User: I have a nanobody aimed at a 4Fe-4S dicluster domain-containing protein.

Target sequence: MTMQQGFYFDQTVCTRCCTCIVACKDWHDVPAGPASYLRIKTVEKGVYPEVSVHHMFLSCYHCAEPVCVAACPAEAITKRSTDGIVVVDRDACLGKDSCGGACLDLCPYDAPQFGAEPDAKMQKCDFCIDRLEENKNPICVDACPFYALDAGPVEELRTRHGGAREVEGFNPDKVDPSLVVKPRIDTRGLKVQKIVTAPRPTQ

Starting nanobody: QVQLQESGGGLVEAGGSLRLSCLGSGLFSEIHFVGWFRQAPGKEREFVASIILPLDKPNYADSVKGRFTISRDNAKNTVYLQMSSLKPEDTAVYYCAGALYGPRRVWGQGTQVTVSS

Predicted structure:
């Protein structure tokens, strides 16, 4: 019996080096441009010398209640019953200019992505299914030099790492994302000064 | 539990107009997306129009742009499809569908639209 696949992210060791993002784009042959399956959200709080920085791994979390599946007018997005991975059939996708991108608009994490080409087809993290079939981790996990990422059945991740489902700057929403986070908790009472998500869309 | 019911279909001559209604009951306030779809005999079901309710953001298939308008009345839990400049090619059973949080859509039973030449 296959259990719901998910991610673990350790906020305490992530440095925003973006190695995971580059590895993901390379593995999936994502062209240069605005589409990126992974992003790092950074929240800067406080005023020198009392400054804190938080990083958050943004991807598709292959939600237990994926609103993107129900909202796709072409029914191009499905949740696999065996491992809970949410996938897109790009041949069935109508394209952003044709459908307006309801999947992106409704995703709390902006996981659906579109390139710069006219009528771009949706693309997003697929949990590296090709690697999963060979009993390998997603490329982002293997690429992280600080070991901030892990992947596997969500229940096993919770047992192995503990962690939280909700942290400052990340809310599980009603979609029930398959993510466990080790929070960085040194931001008490500081005011947000800057929020940056990398990578940025190209012009 | 949400249920959807279409109404407003019928026979209309080419160039005419119809307004379809999609009435929601139950937990309609939990629906974030409503779409209209149609299926002609012997054809696959196709997308017509949709609205993302929290954003009031409509979208249309290319074949109906400029002729059809989707709108909503939150007080009545109803989404409308105003169809104008109707063509015989618009003949189909029209369905509305709603999305909540989850992988499944809720579908209405459909309403027949027939456009005579």
């Amino acid at each position: 019996m296959t259990m719901q696949q998910g991610f673990y992210f350790d906020q305490t060791v992530c440095t925003r080096c973006c190695t995971c993002i580059v590895a993901c784009k390379d593995w999936h042959d994502v062209p240069a441009g605005p589409a990126s399956y992974l992003r790092i959200k950074t929240v800067e709080k406080g005023v020198y010398p009392e400054v804190s920085v938080h990083h958050m791994f943004l991807s598709c979390y292959h939600c237990a209640e994926p609103v993107c599946v129900a909202a796709c007018p072409a029914e191009a997005i499905t949740k696999r019953s065996t491992d809970g991975i949410v996938v897109v059939d790009r041949d069935a996708c109508l394209g952003k200019d044709s459908c307006g991108g309801a999947c992106l608009d409704l995703c709390p994490y902006d996981a659906p992505q579109f390139g710069a080409e006219p009528d771009a087809k949706m693309q997003k993290c697929d949990f590296c299914i090709d690697r999963l079939e060979e009993n390998k981790n997603p490329i982002c996990v293997d690429a992280c030099p600080f070991y901030a990422l892990d992947a596997g059945p969500v229940e096993e991740l919770r047992t192995r790492h503990g962690g939280a489902r909700e942290v400052e700057g990340f809310n599980p929403d009603k979609v029930d994302p398959s993510l466990v986070v080790k929070p960085r908790i040194d931001t008490r009472g500081l005011k947000v000064q800057k929020i940056v998500t990398a990578p940025r869309p190209t012009q | 539990q949400v249920q959807l019911q279409e109404s407003g279909g019928g026979l209309v001559e080419a160039g005419g107009s119809l307004r379809l209604s999609c009435l929601g009951s139950g937990l309609f306030s939990e629906i974030h997306f409503v779409g209209w779809f149609r299926q002609a005999p012997g054809k696959e079901r196709e997308f017509v129009a949709s609205i993302i309710l929290p954003l009031d953001k409509p979208n249309y298939a290319d074949s109906v742009k400029g002729r059809f308008t989707i709108s909503r009345d939150n007080a009545k839990n109803t989404v409308y499809l105003q169809m104008s400049s109707l063509k015989p090619e618009d003949t189909a059973v029209y369905y509305c569908a709603g999305a909540l949080y989850g992988p499944r859509r809720v579908w209405g039973q459909g309403t027949q639209v027939t456009v005579s030449s």

How does it sit?

Model: All structures and outcomes here come from computation, with no affinity measured. Numbering is sequential along each chain, not by an antibody scheme.

The binder's CDR3 lies along the target's helix around Ala70 and reaches its Lys174 and Val175. CDR2 covers the target's stretch from Cys99 to Leu106, with binder Lys57 forming a salt bridge to target Asp105. In CDR1, Phe33 touches target Ala71, Ala102 and Leu106, and Glu30 pairs with target Lys174. The framework's Phe37 and Phe47 rest on target Pro73. Each candidate is compared with the template, meaning the best design so far.

User: Binder Ala99, in CDR3, rests against target Ala70. Would p.Ala99Ile be expected to raise or lower binding?

Model: Lower it, most likely. The candidate has no reliable pose. A branched side chain may be too bulky so close to the helix, so alanine stays.

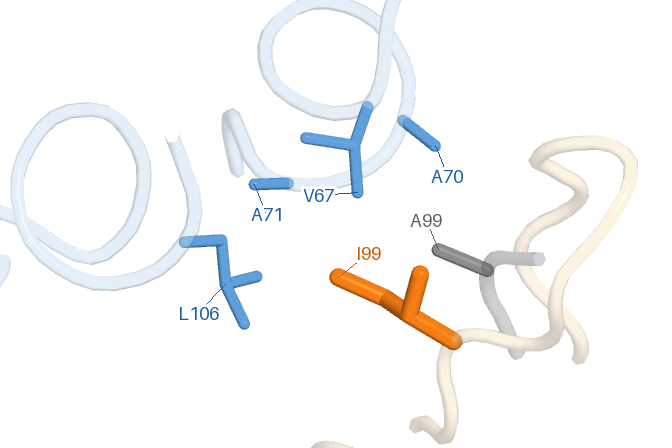
The swap p.Ala99Ile near target Val67, Ala70, Ala71 and Leu106, with the old side chain gray, the new one orange and target residues blue. These views use one predicted model apiece and draw its polar contacts as dashes; some don't hold up in repeat predictions, and the text doesn't count them.

User: Binder Gly102, also in CDR3, only grazes target Glu65, Pro66, Val67 and Ala70. Is p.Gly102Asn likely to make the binder stickier?

Model: No, it is predicted to be less sticky, and its placement becomes uncertain. Glycine may permit a close approach or a backbone bend that asparagine hinders.

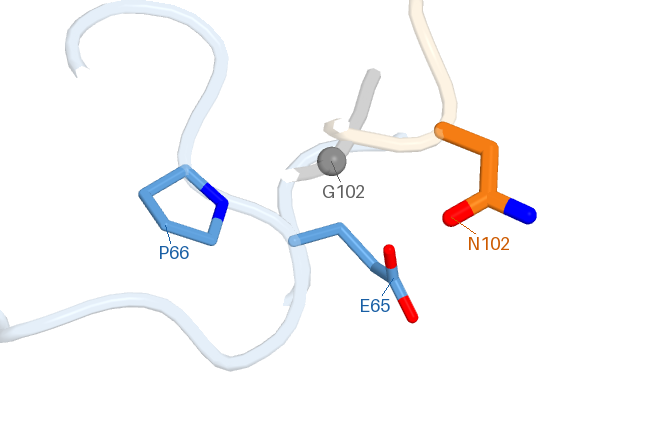
The p.Gly102Asn candidate laid onto the template's pose, beside target Glu65 and Pro66.

User: Verdict on p.Gly102Ile, at that same lightly touching glycine?

Model: Detrimental, by prediction, again without a dependable pose. With both a polar and a nonpolar replacement losing, room or flexibility seems to matter more than polarity.

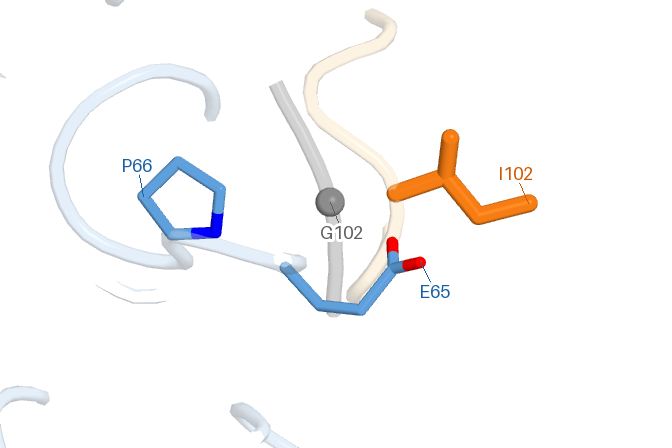
The swap p.Gly102Ile beside target Glu65 and Pro66.

User: Binder Arg105, in CDR3, hydrogen bonds to the backbone of target Ala70 and Cys72 and leans on Ala70. What is the expected outcome of p.Arg105Ile?

Model: Probably diminished binding, with no convincing pose. Arginine can donate hydrogen bonds to the exposed carbonyls at a helix end, which isoleucine's side chain cannot do.

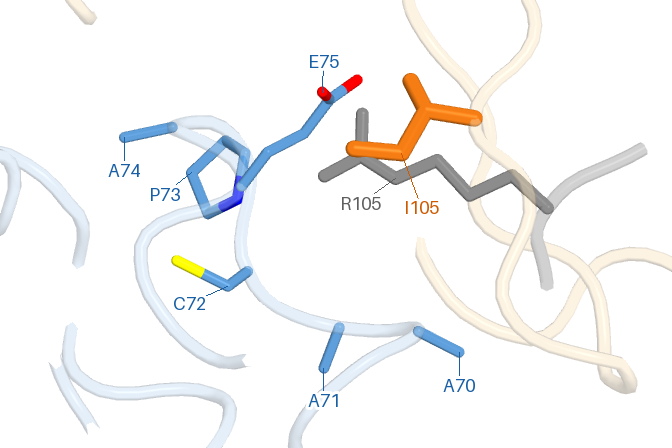
The swap p.Arg105Ile beside target residues Ala70 through Glu75.

User: How does p.Arg105Val, replacing that same backbone-bonding arginine, compare with the template?

Model: It probably underperforms, and its position is likewise unsettled. Valine has neither the reach nor the donors, which likely explains it. The starting design remains the template.

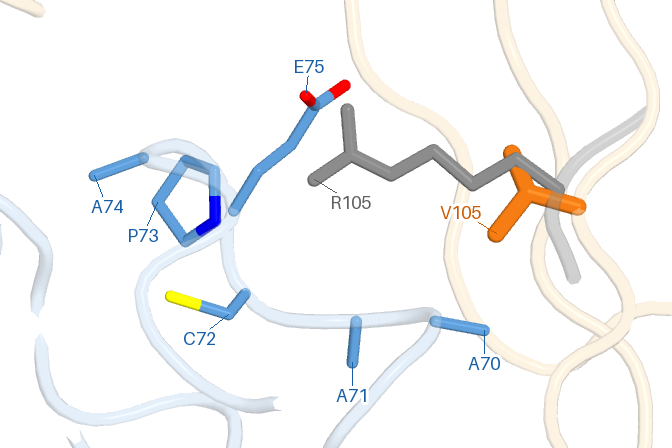
The p.Arg105Val candidate laid onto the template's pose, beside target residues Ala70 through Glu75.

User: Binder His32, in CDR1, just brushes target Leu106. Would p.His32Val make the binder better?

Model: Probably yes, and by a large predicted margin. Val32 settles against target Leu106, and a compact hydrocarbon plausibly suits leucine better than a polar ring does, though that contact alone may not explain so large a gain. This candidate becomes the template.

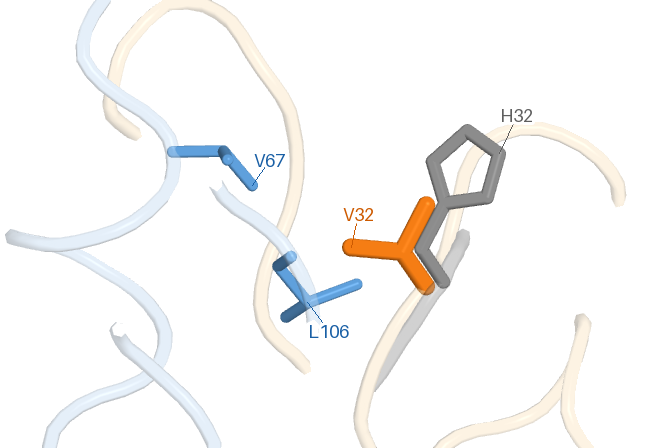
The swap p.His32Val near target Val67 and Leu106.

User: Binder Gly102 now skims target Ala64 and Glu65. Should p.Gly102Ser raise or lower binding?

Model: Lower it, most likely. Ser102 makes only faint contact with target Glu65. Binder Pro103 picks up target Glu65 but leaves Val69, and binder Asn59 loses its hydrogen bond to the backbone of target Cys99. Even a small side chain here seems to shift the fit.

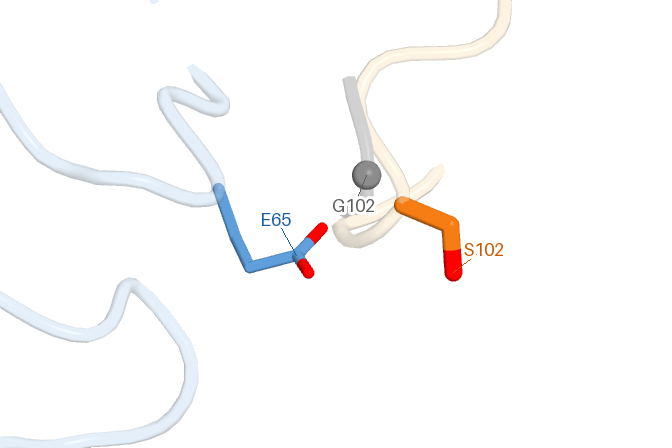
The swap p.Gly102Ser beside target Glu65.

User: Is p.Gly102Asp, at the same glycine by target Ala64 and Glu65, likely to make it stickier?

Model: No, it is predicted to be far less sticky. Asp102 puts a negative charge close to target Glu65, probably adding repulsion to the cost of giving up glycine.

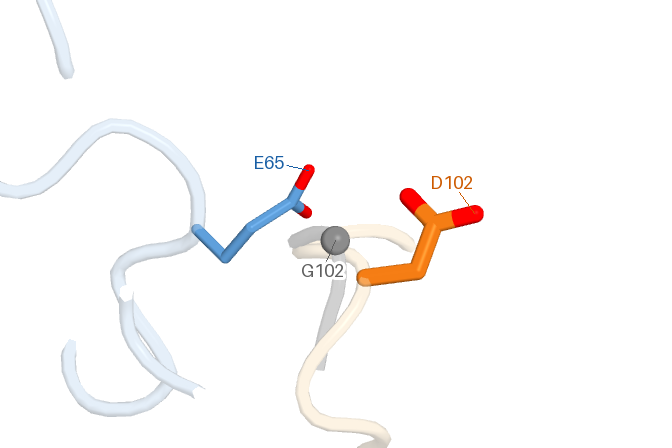
The swap p.Gly102Asp beside target Glu65.

User: In this template, binder Arg105 hydrogen bonds to the backbone of target Cys72. Verdict on p.Arg105Glu?

Model: Strongly detrimental in the prediction, with no trustworthy pose. Glutamate cannot replace the hydrogen bond, and its charge probably sits badly near the target's carbonyl oxygens and Glu75.

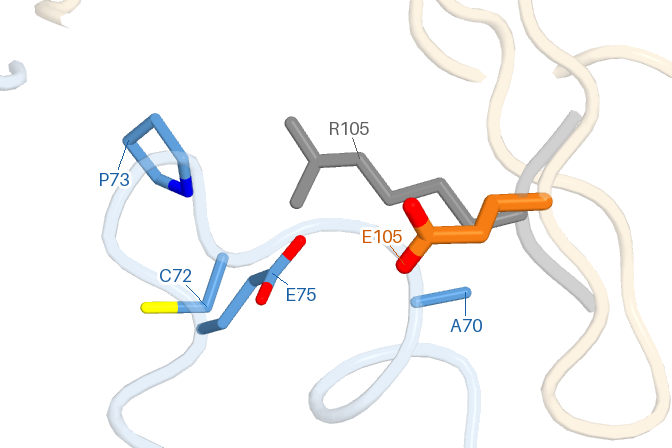
The swap p.Arg105Glu near target Ala70, Cys72, Pro73 and Glu75.

User: What is the expected outcome of p.Arg105Leu, at that same link to target Cys72?

Model: Probably much diminished binding, and again no clear placement. Leucine is uncharged and loses heavily too, which points to the missing arginine interaction as the shared problem.

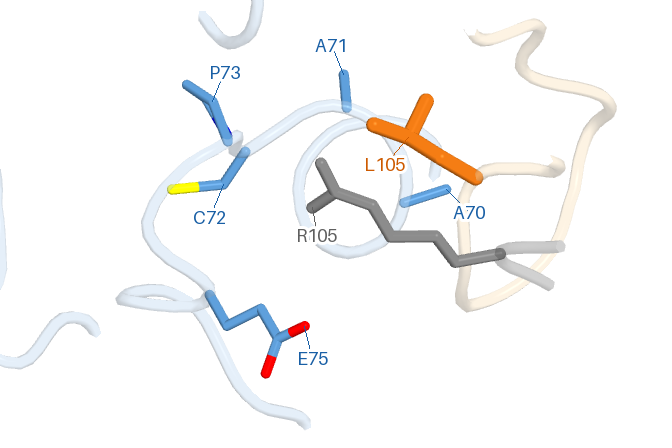
The swap p.Arg105Leu near target Ala70, Ala71, Cys72, Pro73 and Glu75.

User: Binder Tyr101, in CDR3, lies against target Val67, Lys174 and Val175. How does p.Tyr101Val compare with the template?

Model: It probably underperforms. Val101 keeps target Lys174 and Val175 but no longer reaches Val67. The larger ring appears to bridge two parts of the target that valine is too short to span.

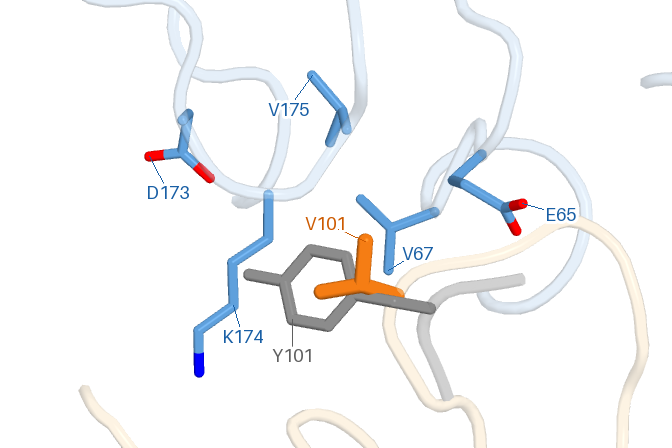
The swap p.Tyr101Val among target Glu65, Val67, Asp173, Lys174 and Val175.

User: Would p.Arg105Pro, at the arginine bonded to target Cys72, make the binder better?

Model: Probably not; it is predicted to be worse. Pro105 does rest on target Ala70, but the hydrogen bond is gone, and nonpolar contact apparently cannot make up for it. The template still carries only p.His32Val.

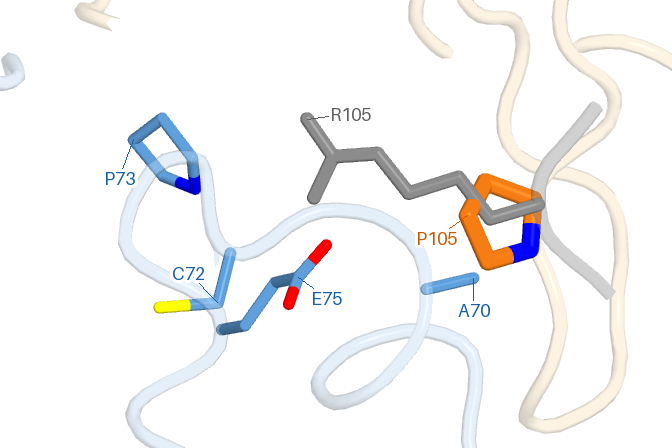
The swap p.Arg105Pro near target Ala70, Cys72, Pro73 and Glu75.

User: In CDR2, binder Ile52 touches target Ala102, Asp105 and Leu106, while binder Pro54 has no lasting contact. Would p.Ile52Val+p.Pro54Thr be expected to raise or lower binding?

Model: Raise it, most likely. Val52 keeps target Ala102 and Leu106, Thr54 grazes Leu106, and binder Pro103 gains contact with target Glu65. A smaller side chain or a freer loop might improve the fit, but neither swap can be credited alone. Both enter the template.

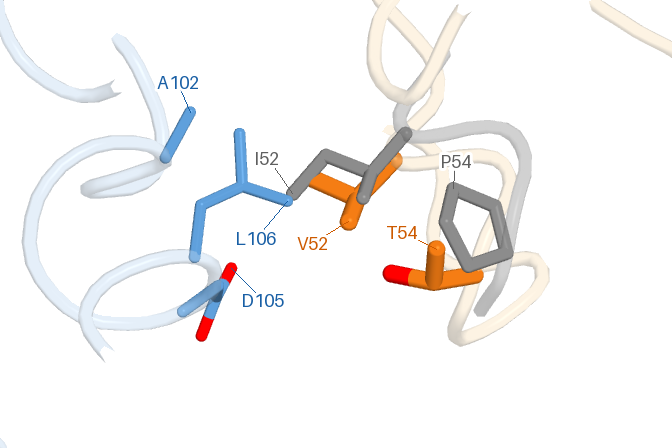
The swaps p.Ile52Val+p.Pro54Thr near target Ala102, Asp105 and Leu106.

User: Also in CDR2, binder Leu55 leans on target Asp105. Binder Asn59 hydrogen bonds to the backbone of target Ser98 and Cys99 and touches Cys99 and Gly100. Is p.Leu55Asn+p.Asn59Lys likely to make it stickier?

Model: No, the pair is predicted to be much less sticky. Asn55 has no stable contact, while Lys59 bonds to the backbone of target Gly100 and forms a salt bridge with target Asp105.

The changes spread further. Binder Phe33 trades target Ala71 for Leu106, binder Phe47 leaves target Pro73 and Leu94 for Gly100, and the backbone of binder Gly102 bonds to target Glu65. The binder seems to shift into a poorer fit despite its new salt bridge. Either swap could be responsible, and neither is kept.

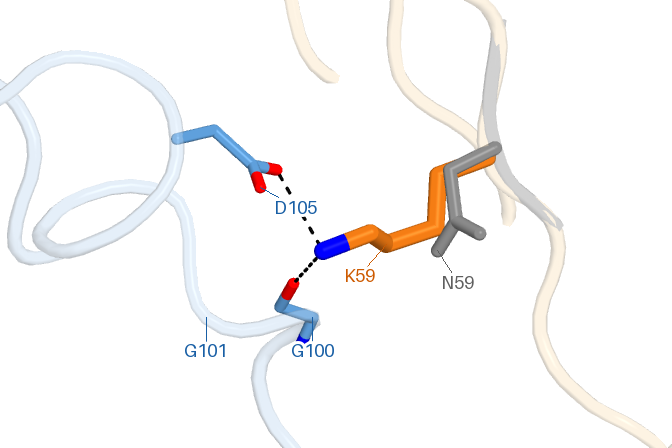
The swap p.Asn59Lys near target Gly100, Gly101 and Asp105, with the old binder laid onto the new pose.

User: Binder Phe33, in CDR1, sits against target Ala71 and Ala102. Verdict on p.Phe33Trp?

Model: Beneficial, as predicted. Trp33 keeps target Ala71 and exchanges Ala102 for Pro73. Aromatic faces pair well with proline, and the broader ring may cover this nonpolar patch more fully. It joins the template.

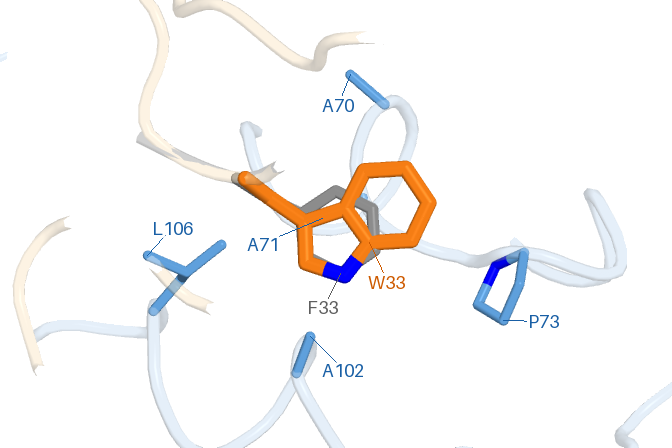
The swap p.Phe33Trp among target Ala70, Ala71, Pro73, Ala102 and Leu106.

User: Binder Ser50, in CDR2, is only just in reach of target Cys99. What is the expected outcome of p.Ser50Lys?

Model: Probably much weaker binding, with no credible pose. A long, charged side chain likely fits poorly among the target's mostly nonpolar residues here, so serine stays.

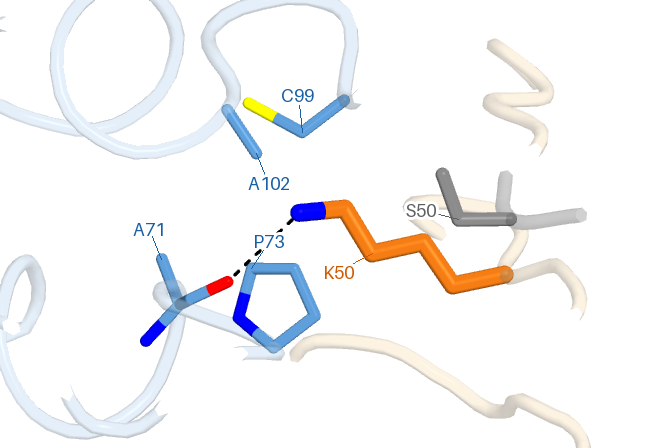
The swap p.Ser50Lys near target Ala71, Pro73, Cys99 and Ala102.

User: Binder Tyr101 still spans target Val67, Lys174 and Val175, and binder Arg105 bonds to the backbone of target Ala70 and Cys72. How does p.Tyr101Trp+p.Arg105Ile compare with the template?

Model: It probably underperforms by a wide margin, and its pose is unresolved. Since p.Arg105Ile loses on its own in the starting design, the missing arginine is a plausible cause. Tryptophan's separate effect is unknown.

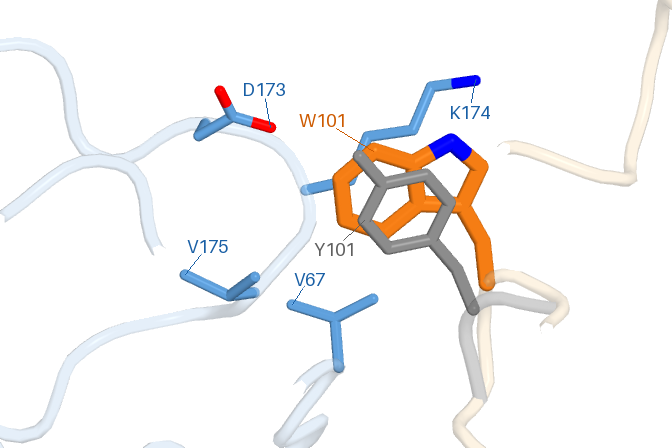
The swap p.Tyr101Trp near target Val67, Asp173, Lys174 and Val175.

User: In the current template, binder Val52 contacts target Ala102, Asp105 and Leu106. Would p.Val52Pro make the binder better?

Model: Probably not; the prediction is far worse. Pro52 retains only target Leu106. Binder Asn59 loses its hydrogen bonds to target Ser98 and Cys99, and binder Pro103 loses target Glu65. Proline's constrained backbone may distort CDR2 and unseat the neighboring contacts. Valine stays.

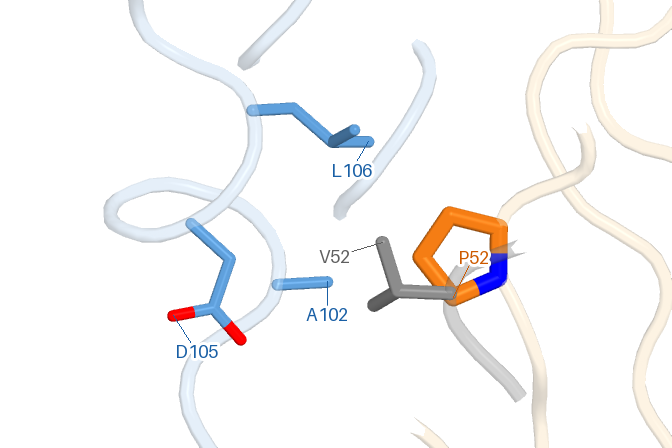
The swap p.Val52Pro near target Ala102, Asp105 and Leu106.

User: Which design comes out best overall?

Model: The one carrying p.His32Val+p.Phe33Trp+p.Ile52Val+p.Pro54Thr. It is predicted to bind far better than the start, with a confidently modelled interface.

Its sequence: QVQLQESGGGLVEAGGSLRLSCLGSGLFSEIVWVGWFRQAPGKEREFVASIVLTLDKPNYADSVKGRFTISRDNAKNTVYLQMSSLKPEDTAVYYCAGALYGPRRVWGQGTQVTVSS

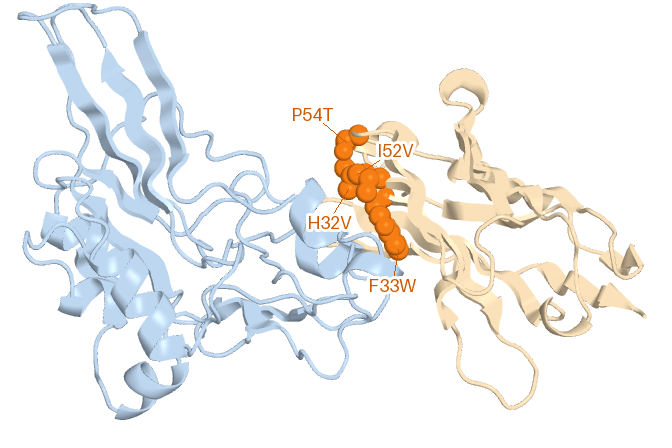
The whole final complex, with the target pale blue, the binder pale orange and the side chains that differ from the start as orange spheres.

User: So what does this target want from a binder?

Model: The predictions favor close nonpolar contact over two helical patches, supported by hydrogen bonds to the target's backbone. Target Leu106 suits compact hydrophobic side chains, supplied by binder Val32 and Val52, though Val52 is favored only in company with Thr54. Target Ala71 and Pro73 suit a broad aromatic, binder Trp33, with the framework's Phe37 and Phe47 also resting on that proline. Binder Tyr101 has the reach to join target Val67 to Lys174 and Val175.

Among polar contacts, the clearest preference is for binder Arg105 at the backbone of target Ala70 and Cys72, since every replacement tried is predicted to weaken binding. The best design also keeps binder Asn59 on the backbone of target Ser98 and Cys99, and binder Leu55 and Lys57 on target Asp105, although no swap tests these individually.

The predictions favor leaving binder Ser50, Ala99 and Gly102 small. They disfavor lysine at binder position 50, proline at 52, isoleucine at 99, valine at 101 and every side chain tried at 102, above all an acidic one beside target Glu65.